# Nanobody variants against a DRBM domain-containing protein

Target sequence: MDVVELMEWLAERGCSVVFKADGERAQGRRWMVIVTGGALGAEGFFRADLSSAEACVEAALEHLAKQQISPFT

Starting nanobody (VHH) sequence: QLQLQESGPGLVKPSETLSLTCTVSGGPLLIEGYAWGWIRQPPGKGLEWIGDIDHTGEPQYNPSLENRVTISVDTSKNQFSLKLSSVTAADTAVYYCARFKYEGGLITNSFVRGQGTLVTVSS

Backbone model:
Amino acid sequence: MDVVELMEWLAERGCSVVFKADGERAQGRRWMVIVTGGALGAEGFFRADLSSAEACVEAALEHLAKQQISPFT
Amino acid sequence: QLQLQESGPGLVKPSETLSLTCTVSGGPLLIEGYAWGWIRQPPGKGLEWIGDIDHTGEPQYNPSLENRVTISVDTSKNQFSLKLSSVTAADTAVYYCARFKYEGGLITNSFVRGQGTLVTVSS
């Protein structure tokens, strides 16, 4: 599952999703993902600042799995 | 005992600037491993991340708000602030200031926040 597919899947479930790359940041934190609301619940909040978009997708999918909310059920 | 307290006007007119201040007690602001910022919750909806600022003073903003938002730090007052320009009714929400913790520079799933303050955009 790539960034676009994950963002689309989460948005369909009412989540707000941010993915961002910032070339001014250190390589280990260049990429950011934030997921709030929707299927995560009204106070749901997930964030990761990682070195790649793929790492951010994996971290988000791992968090969703812990919440029993996975596209791969 | 870290505490965060939001302050600012609860009513803002459309097209004007929403301005809030977070006063932090129980710890200094610019410490490596933490970021300080704002989240909001529109009535009946989930949380939305607005932005934050890390120990270097570099802000990160939600791309959907980036053109209208400014987050600033005043270390002399141990405060940080939010300005959101050109507001509309869609900006009505409970606004929370927050501290985000980085663990090993990777994932942070938790934050400390204030009680929140309702800001209503109405003429």
């Amino acid at each position: 599952m790539d960034v676009v597919e994950l963002m689309e899947w989460l948005a369909e479930r009412g989540c707000s999703v941010v993915f961002k790359a910032d070339g001014e940041r250190a390589q280990g934190r260049r990429w950011m993902v934030i997921v709030t609301g929707g299927a995560l619940g009204a106070e749901g909040f997930f964030r990761a600042d990682l070195s790649s978009a793929e790492a951010c997708v994996e971290a988000a999918l791992e968090h969703l799995a812990k919440q029993q909310i996975s596209p791969f059920t | 005992q870290l505490q965060l307290q939001e302050s600012g006007p609860g009513l803002v007119k459309p097209s004007e600037t929403l301005s809030l201040t977070c006063t932090v007690s129980g710890g200094p602001l610019l410490i490596e491993g933490y970021a300080w910022g704002w989240i909001r919750q529109p009535p009946g909806k989930g949380l939305e991340w607005i932005g934050d600022i890390d120990h270097t003073g570099e802000p990160q903003y939600n791309p959907s708000l980036e053109n209208r938002v400014t987050i600033s730090v005043d270390t002399s007052k141990n405060q940080f602030s939010l300005k959101l320009s050109s507001v509309t009714a869609a900006d009505t929400a409970v606004y929370y200031c927050a501290r985000f913790k980085y663990e090993g520079g990777l994932i942070t799933n938790s934050f400390v926040r204030g009680q929140g303050t309702l800001v209503t955009v109405s003429s």

The target was a DRBM domain-containing protein, or one domain of it. The site centred on target strands carrying hydrophobic Met32, Ile34 and Phe45 alongside charged Lys20, Arg47 and Asp49, with Asp22, Arg25 and Glu43 in loops. The starting binder met this surface with its framework, CDR2 and CDR3, and was the first running best.

All structures and effects on binding here were computed, so they are plausible estimates rather than measurements. Numbering is sequential along each chain, and residues belong to the binder unless assigned to the target.

1. Adding A35N and F111G to the binder was predicted to make binding far tighter, and this mutant became the running best. Asn35 in CDR1 only grazed target Arg47, while Gly111 in CDR3 gave up the packing against target Phe45. The pose shifted: framework Leu47 lost its backbone hydrogen bonds, Leu106 reached target His63, and Asn109 bonded to the backbone of target Glu43. Removing the ring may have let CDR3 settle differently, though neither replacement was tested alone.

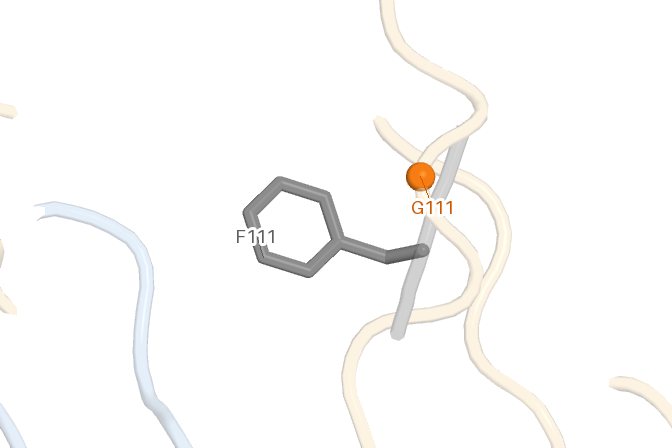
F111G, with the old binder laid onto the new pose, the old side chain gray and the new orange; target residues, blue elsewhere, are too distant to appear. Dashes in these pictures mark polar contacts in a single prediction; the description keeps to bonds found in a majority of the models.

2. With E58D and N109D in place, the modelled target was engaged worse than by the running best. Asp58 in CDR2 kept the salt bridge to target Arg29. Asp109 in CDR3 lost the hydrogen bond to target Glu43 and set a negative charge beside it, making repulsion the likelier cause.

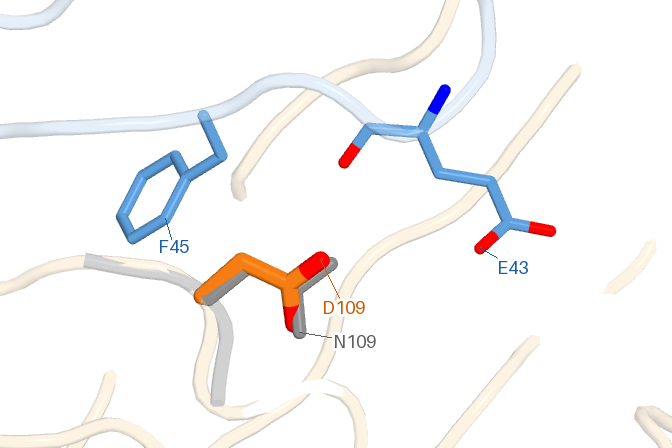
N109D beside target Glu43 and Phe45.

3. According to the prediction, F100G and I107V made the binder far worse at holding the target. Within CDR3, Val107 kept the backbone hydrogen bond and packing with target Arg47 and also touched target Phe45. Gly100, however, had no side chain to replace the ring that had rested on that phenylalanine, probably the greater cost.

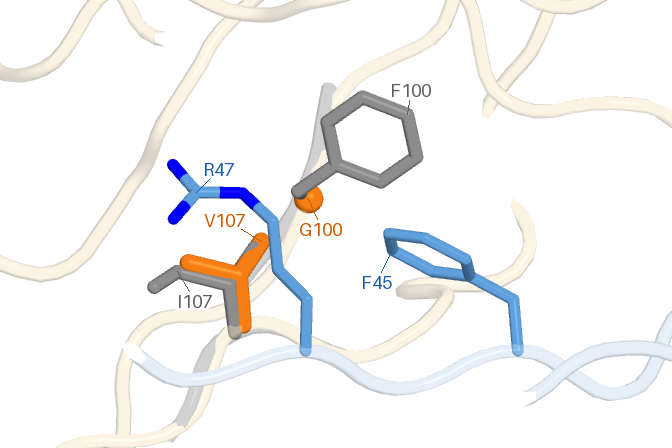
I107V and F100G with target Phe45 and Arg47.

4. The D52Y and L106S mutant lost much of its predicted affinity. Asp52 in CDR2 had paired with target Arg47, and Leu106 in CDR3 had lain against target Phe46, Ala59 and His63. The mutant could not be placed reliably, so the loss of charge, of hydrophobic bulk or of both could have been responsible.

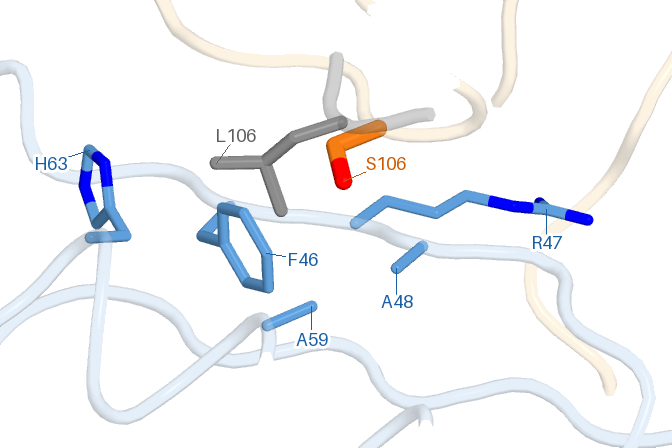
L106S with target Phe46, Ala59 and His63.

5. Computed affinity following Q60E and T108L turned out about unchanged, and neither was kept. Glu60 in CDR2 traded a hydrogen bond to target Arg25 for salt bridges with target Arg25 and Arg29, but sat near the target's acidic Asp49. Leu108 in CDR3 stayed on target His63 and added target Phe46. Repulsion may have offset these gains.

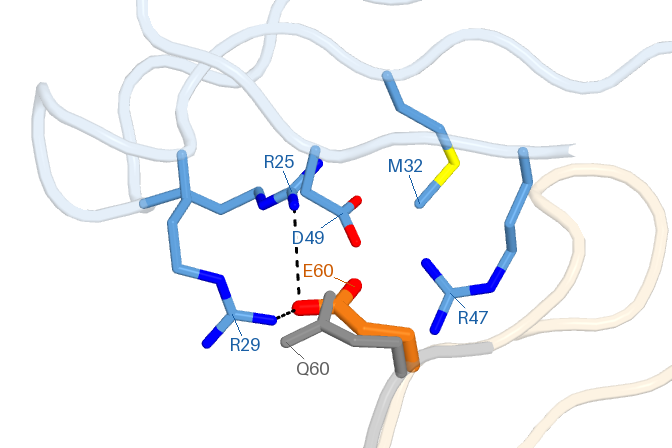
Q60E among target Arg25, Arg29 and Asp49.

6. Against the target, Q60D and I107G made for a worse predicted binder. Asp60 formed salt bridges with target Lys20, Arg25 and Arg47, although it too lay close to target Asp49. Gly107 retained the backbone bond to target Arg47 but lost the packing. The new charge pairs apparently could not repay that loss and the nearby like charge.

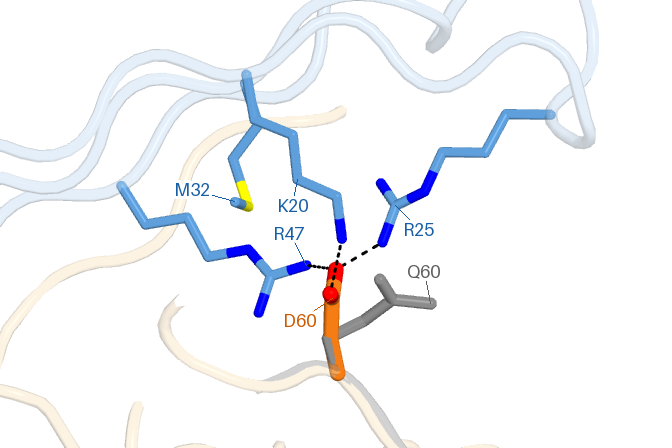
Q60D with target Lys20, Arg25 and Arg47, the old binder laid onto the new pose.

7. Adding F100M and L106N was expected to make binding far weaker. Met100 still lay against target Phe45, whereas Asn106 kept target Phe46 but let go of target Ala59 and His63. A polar amide probably suited that patch less than leucine did, though methionine may also have been a poor substitute for the ring.

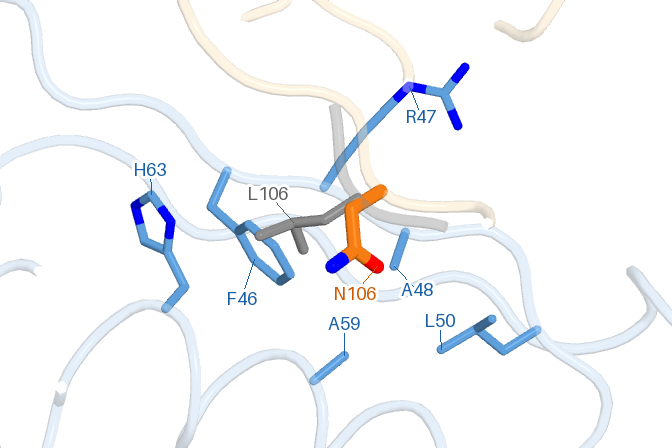
L106N with target Phe46, Ala59 and His63.

8. With E58Y and F100I in place, predicted engagement was far worse than for the running best. Tyr58 rested on target Arg25 instead of pairing with target Arg29, and Ile100 made no lasting contact with target Phe45. Isoleucine branches close to the backbone and may have had the wrong shape to reach it, but the two effects were not separated.

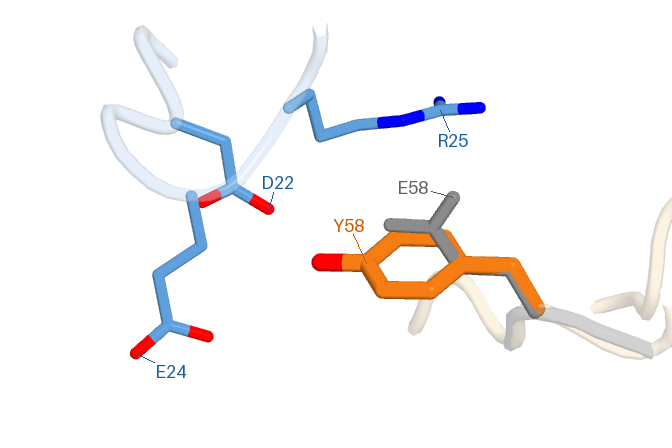
E58Y near target Asp22, Glu24 and Arg25, the old binder laid onto the new pose.

9. According to the prediction, E58K and I107V left the binder far worse at holding the target. Lys58 lost the salt bridge to target Arg29 and only brushed target Arg25, while Val107 kept its hold on target Arg47. Elsewhere, Gln60 lost its hydrogen bond and Leu106 left target His63, so the cost may have come from a wider rearrangement.

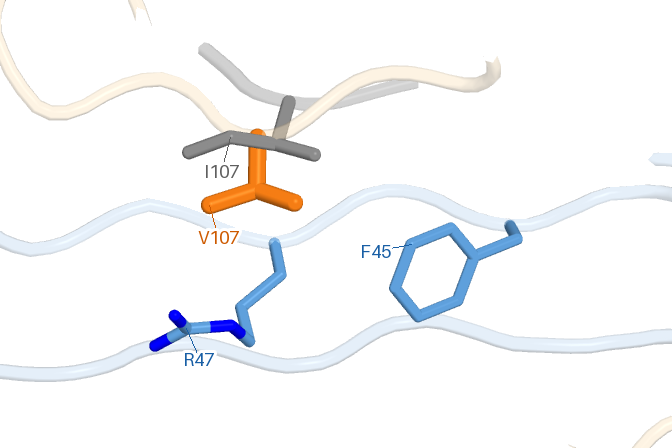
I107V with target Phe45 and Arg47.

10. The Q60T and I107V mutant gained predicted affinity and became the running best. Thr60 hydrogen-bonded to target Arg29 instead of Arg25, and stayed against target Arg47 while leaving target Asp49. Val107 reproduced the contacts of isoleucine. A short, neutral side chain may have fitted better among these mixed charges, although valine could have contributed.

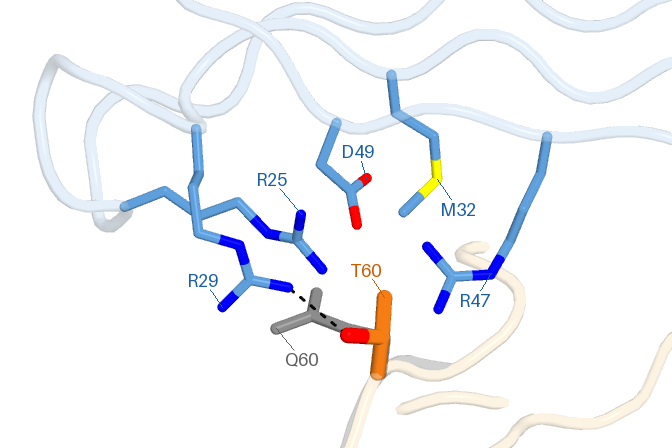
Q60T among target Arg25, Arg29, Arg47 and Asp49.

11. Modelled affinity following F100L and N109F stayed about the same, and neither was carried forward. Leu100 maintained the packing on target Phe45, suggesting that an aromatic ring was not essential there. Phe109 exchanged the hydrogen bond for glancing contact with target Glu43 and Phe45.

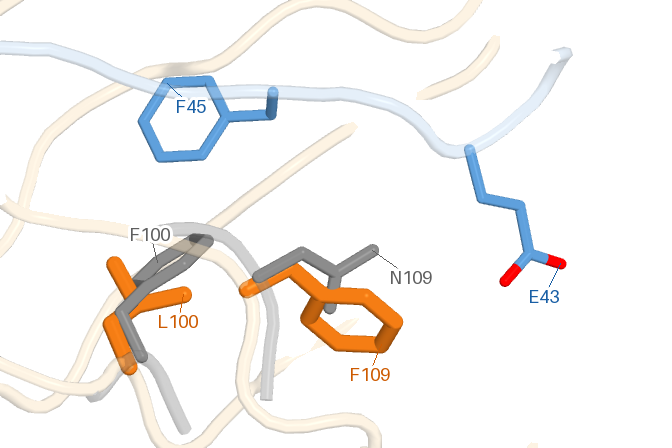
N109F and F100L with target Glu43 and Phe45.

12. E103R and V107D made for a far worse binder in the prediction, with no dependable pose. Glu103 in CDR3 had made no lasting contact, whereas Val107 had packed against target Arg47 and paired with its backbone. Putting a carboxylate in that close-fitting position was the more plausible cause, despite the arginine's opposite charge.

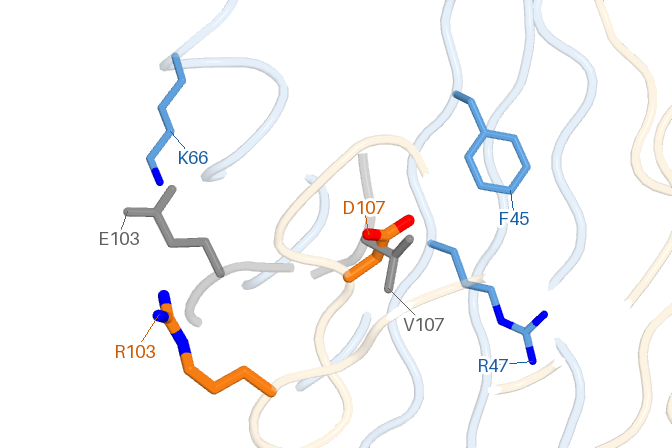
V107D and E103R with target Phe45, Arg47 and Lys66.

13. Adding E58R and N109Q was predicted to make little difference, so the running best stood. Arg58 lay against target Arg29 despite their like charges, and Thr60 lost its bond to that residue. Gln109 kept the hydrogen bond to target Glu43 and added packing on target Phe45. Either that packing compensated, or the Glu58 salt bridge mattered little.

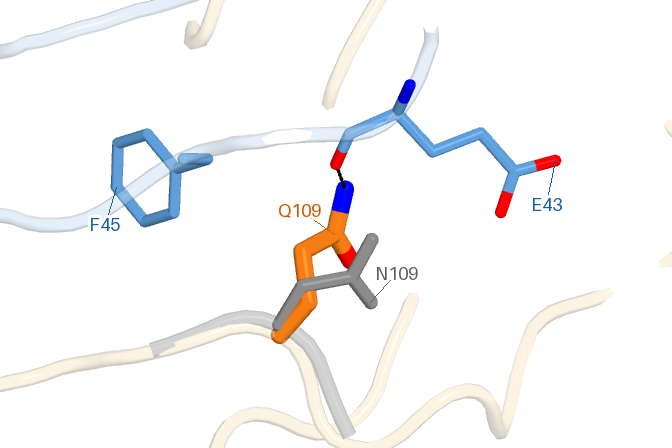
N109Q beside target Glu43 and Phe45.

14. With N35A and T60Q in place, the modelled target was engaged worse than by the running best. Both restored starting residues: Ala35 lost the light touch on target Arg47, and Gln60 bonded to target Arg25 rather than Arg29. This supported Asn35 and Thr60 as a pair without showing which mattered more.

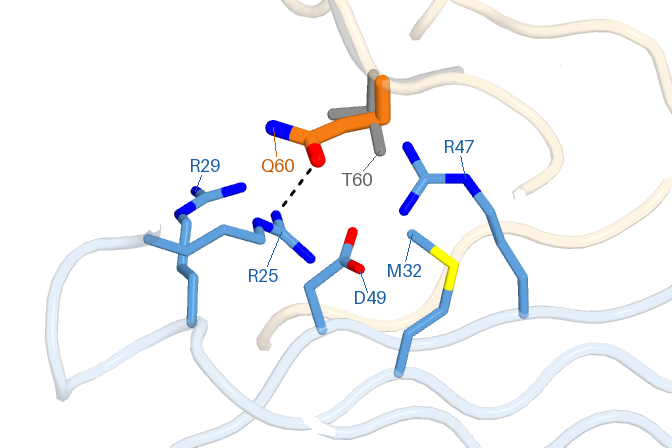
T60Q among target Arg25, Arg29 and Arg47.

15. According to the prediction, G104R and N109Y made the binder better at holding the target, giving a new running best. Arg104 in CDR3 formed a salt bridge with Glu62 on a target helix, where glycine had made no lasting contact. Tyr109 traded its predecessor's hydrogen bond for packing on target Glu43 and Phae45. Together these apparently outweighed the loss of the Thr60 bond to target Arg29.

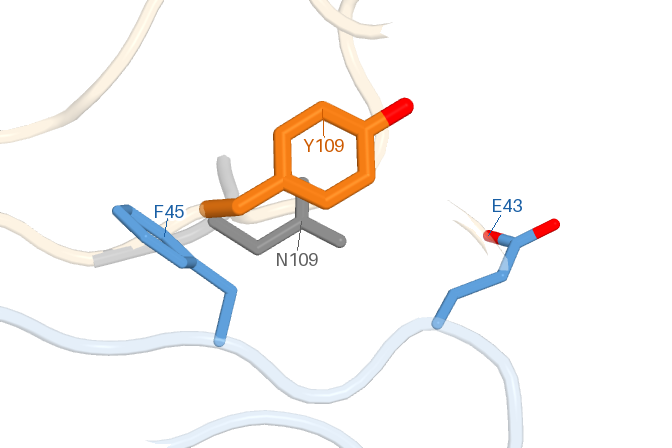
N109Y beside target Glu43 and Phe45.

16. The R104H and L106F mutant lost predicted affinity. His104, shorter and mostly uncharged, gave up the salt bridge to target Glu62. Phe106 stayed on target Phe46 but touched target Ala59 in place of His63. Either change could have loosened the hold on the helix.

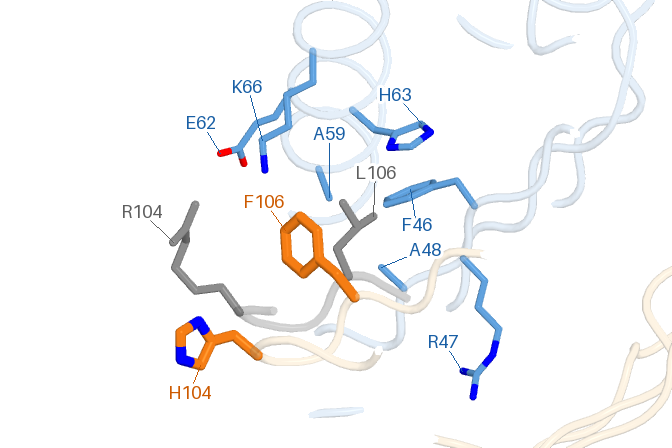
L106F and R104H with target Phe46, Ala59, Glu62 and His63.

17. Computed affinity following N35F and V107S turned out lower. Phe35 made fuller contact with target Arg47, while Ser107 kept only the backbone bond to it. As with glycine at 107, lost side-chain packing was a likely cause, though the bulk of Phe35 could not be excluded.

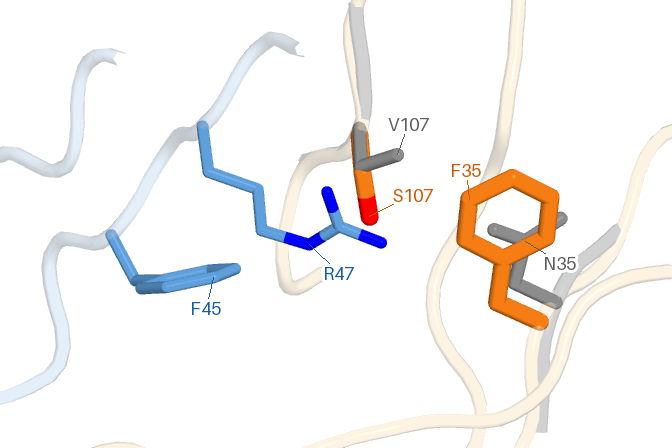
V107S and N35F with target Phe45 and Arg47.

18. Against the target, L106W and T108Y made for a far worse predicted binder. Trp106 spread over target Phe46, Ala48, Ala59 and Glu62 but left target His63. Tyr108 touched target Phe46 and His63, and Glu103 gained a salt bridge to target Lys66. The contacts did not explain the loss, though the large rings may have crowded the loop.

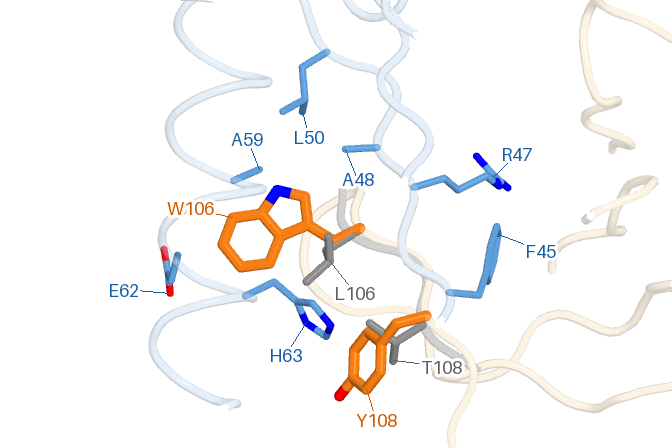
L106W and T108Y with target Ala48, Ala59, Glu62 and His63.

The best design overall was mutant 15, carrying A35N, Q60T, G104R, I107V, N109Y and F111G. It was predicted to bind far better than the start, with a confidently modelled interface.

Final sequence: QLQLQESGPGLVKPSETLSLTCTVSGGPLLIEGYNWGWIRQPPGKGLEWIGDIDHTGEPTYNPSLENRVTISVDTSKNQFSLKLSSVTAADTAVYYCARFKYERGLVTYSGVRGQGTLVTVSS

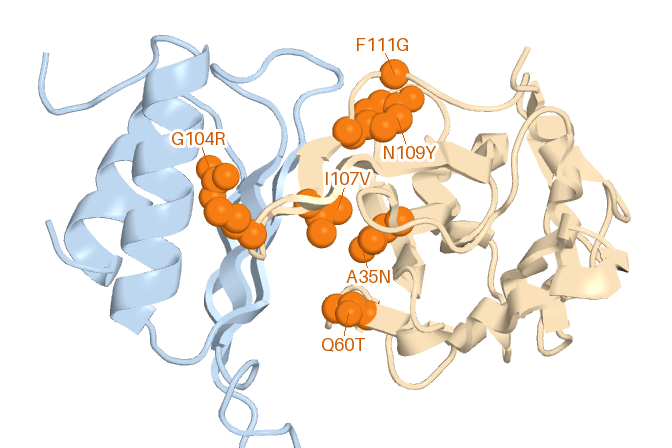
The whole final complex, with the target pale blue, the binder pale orange and side chains that differ from the start as orange spheres.

The predictions favored a binder built around target Phe45, Phe46 and Arg47. In CDR3, that meant phenylalanine or possibly leucine at 100, leucine at 106, and valine or isoleucine at 107 to add packing to the backbone bond. Asp52 supplied the counter-charge to target Arg47. In the framework, Trp49 and Pro63 covered the hydrophobic strand surface, while Glu66 and Arg113 paired with target Lys20 and Glu43, respectively; these framework positions were never varied.

Around this core, the favored residues came in pairs: Asn35 with Gly111, a small polar Thr60 with Val107, and a long cationic Arg104 with aromatic Tyr109. Glu58 paired with target Arg29, although one mutant tolerated losing that bridge.

The predictions disfavored mutants with glycine, methionine or isoleucine at 100, polar or aromatic residues at 106, glycine or polar residues at 107, or an acid at 109 beside target Glu43. Because replacements were always paired, each preference remains an inference. Extra salt bridges and larger side chains did not reliably improve predicted binding, and preserving the fit of CDR3 appeared to matter more.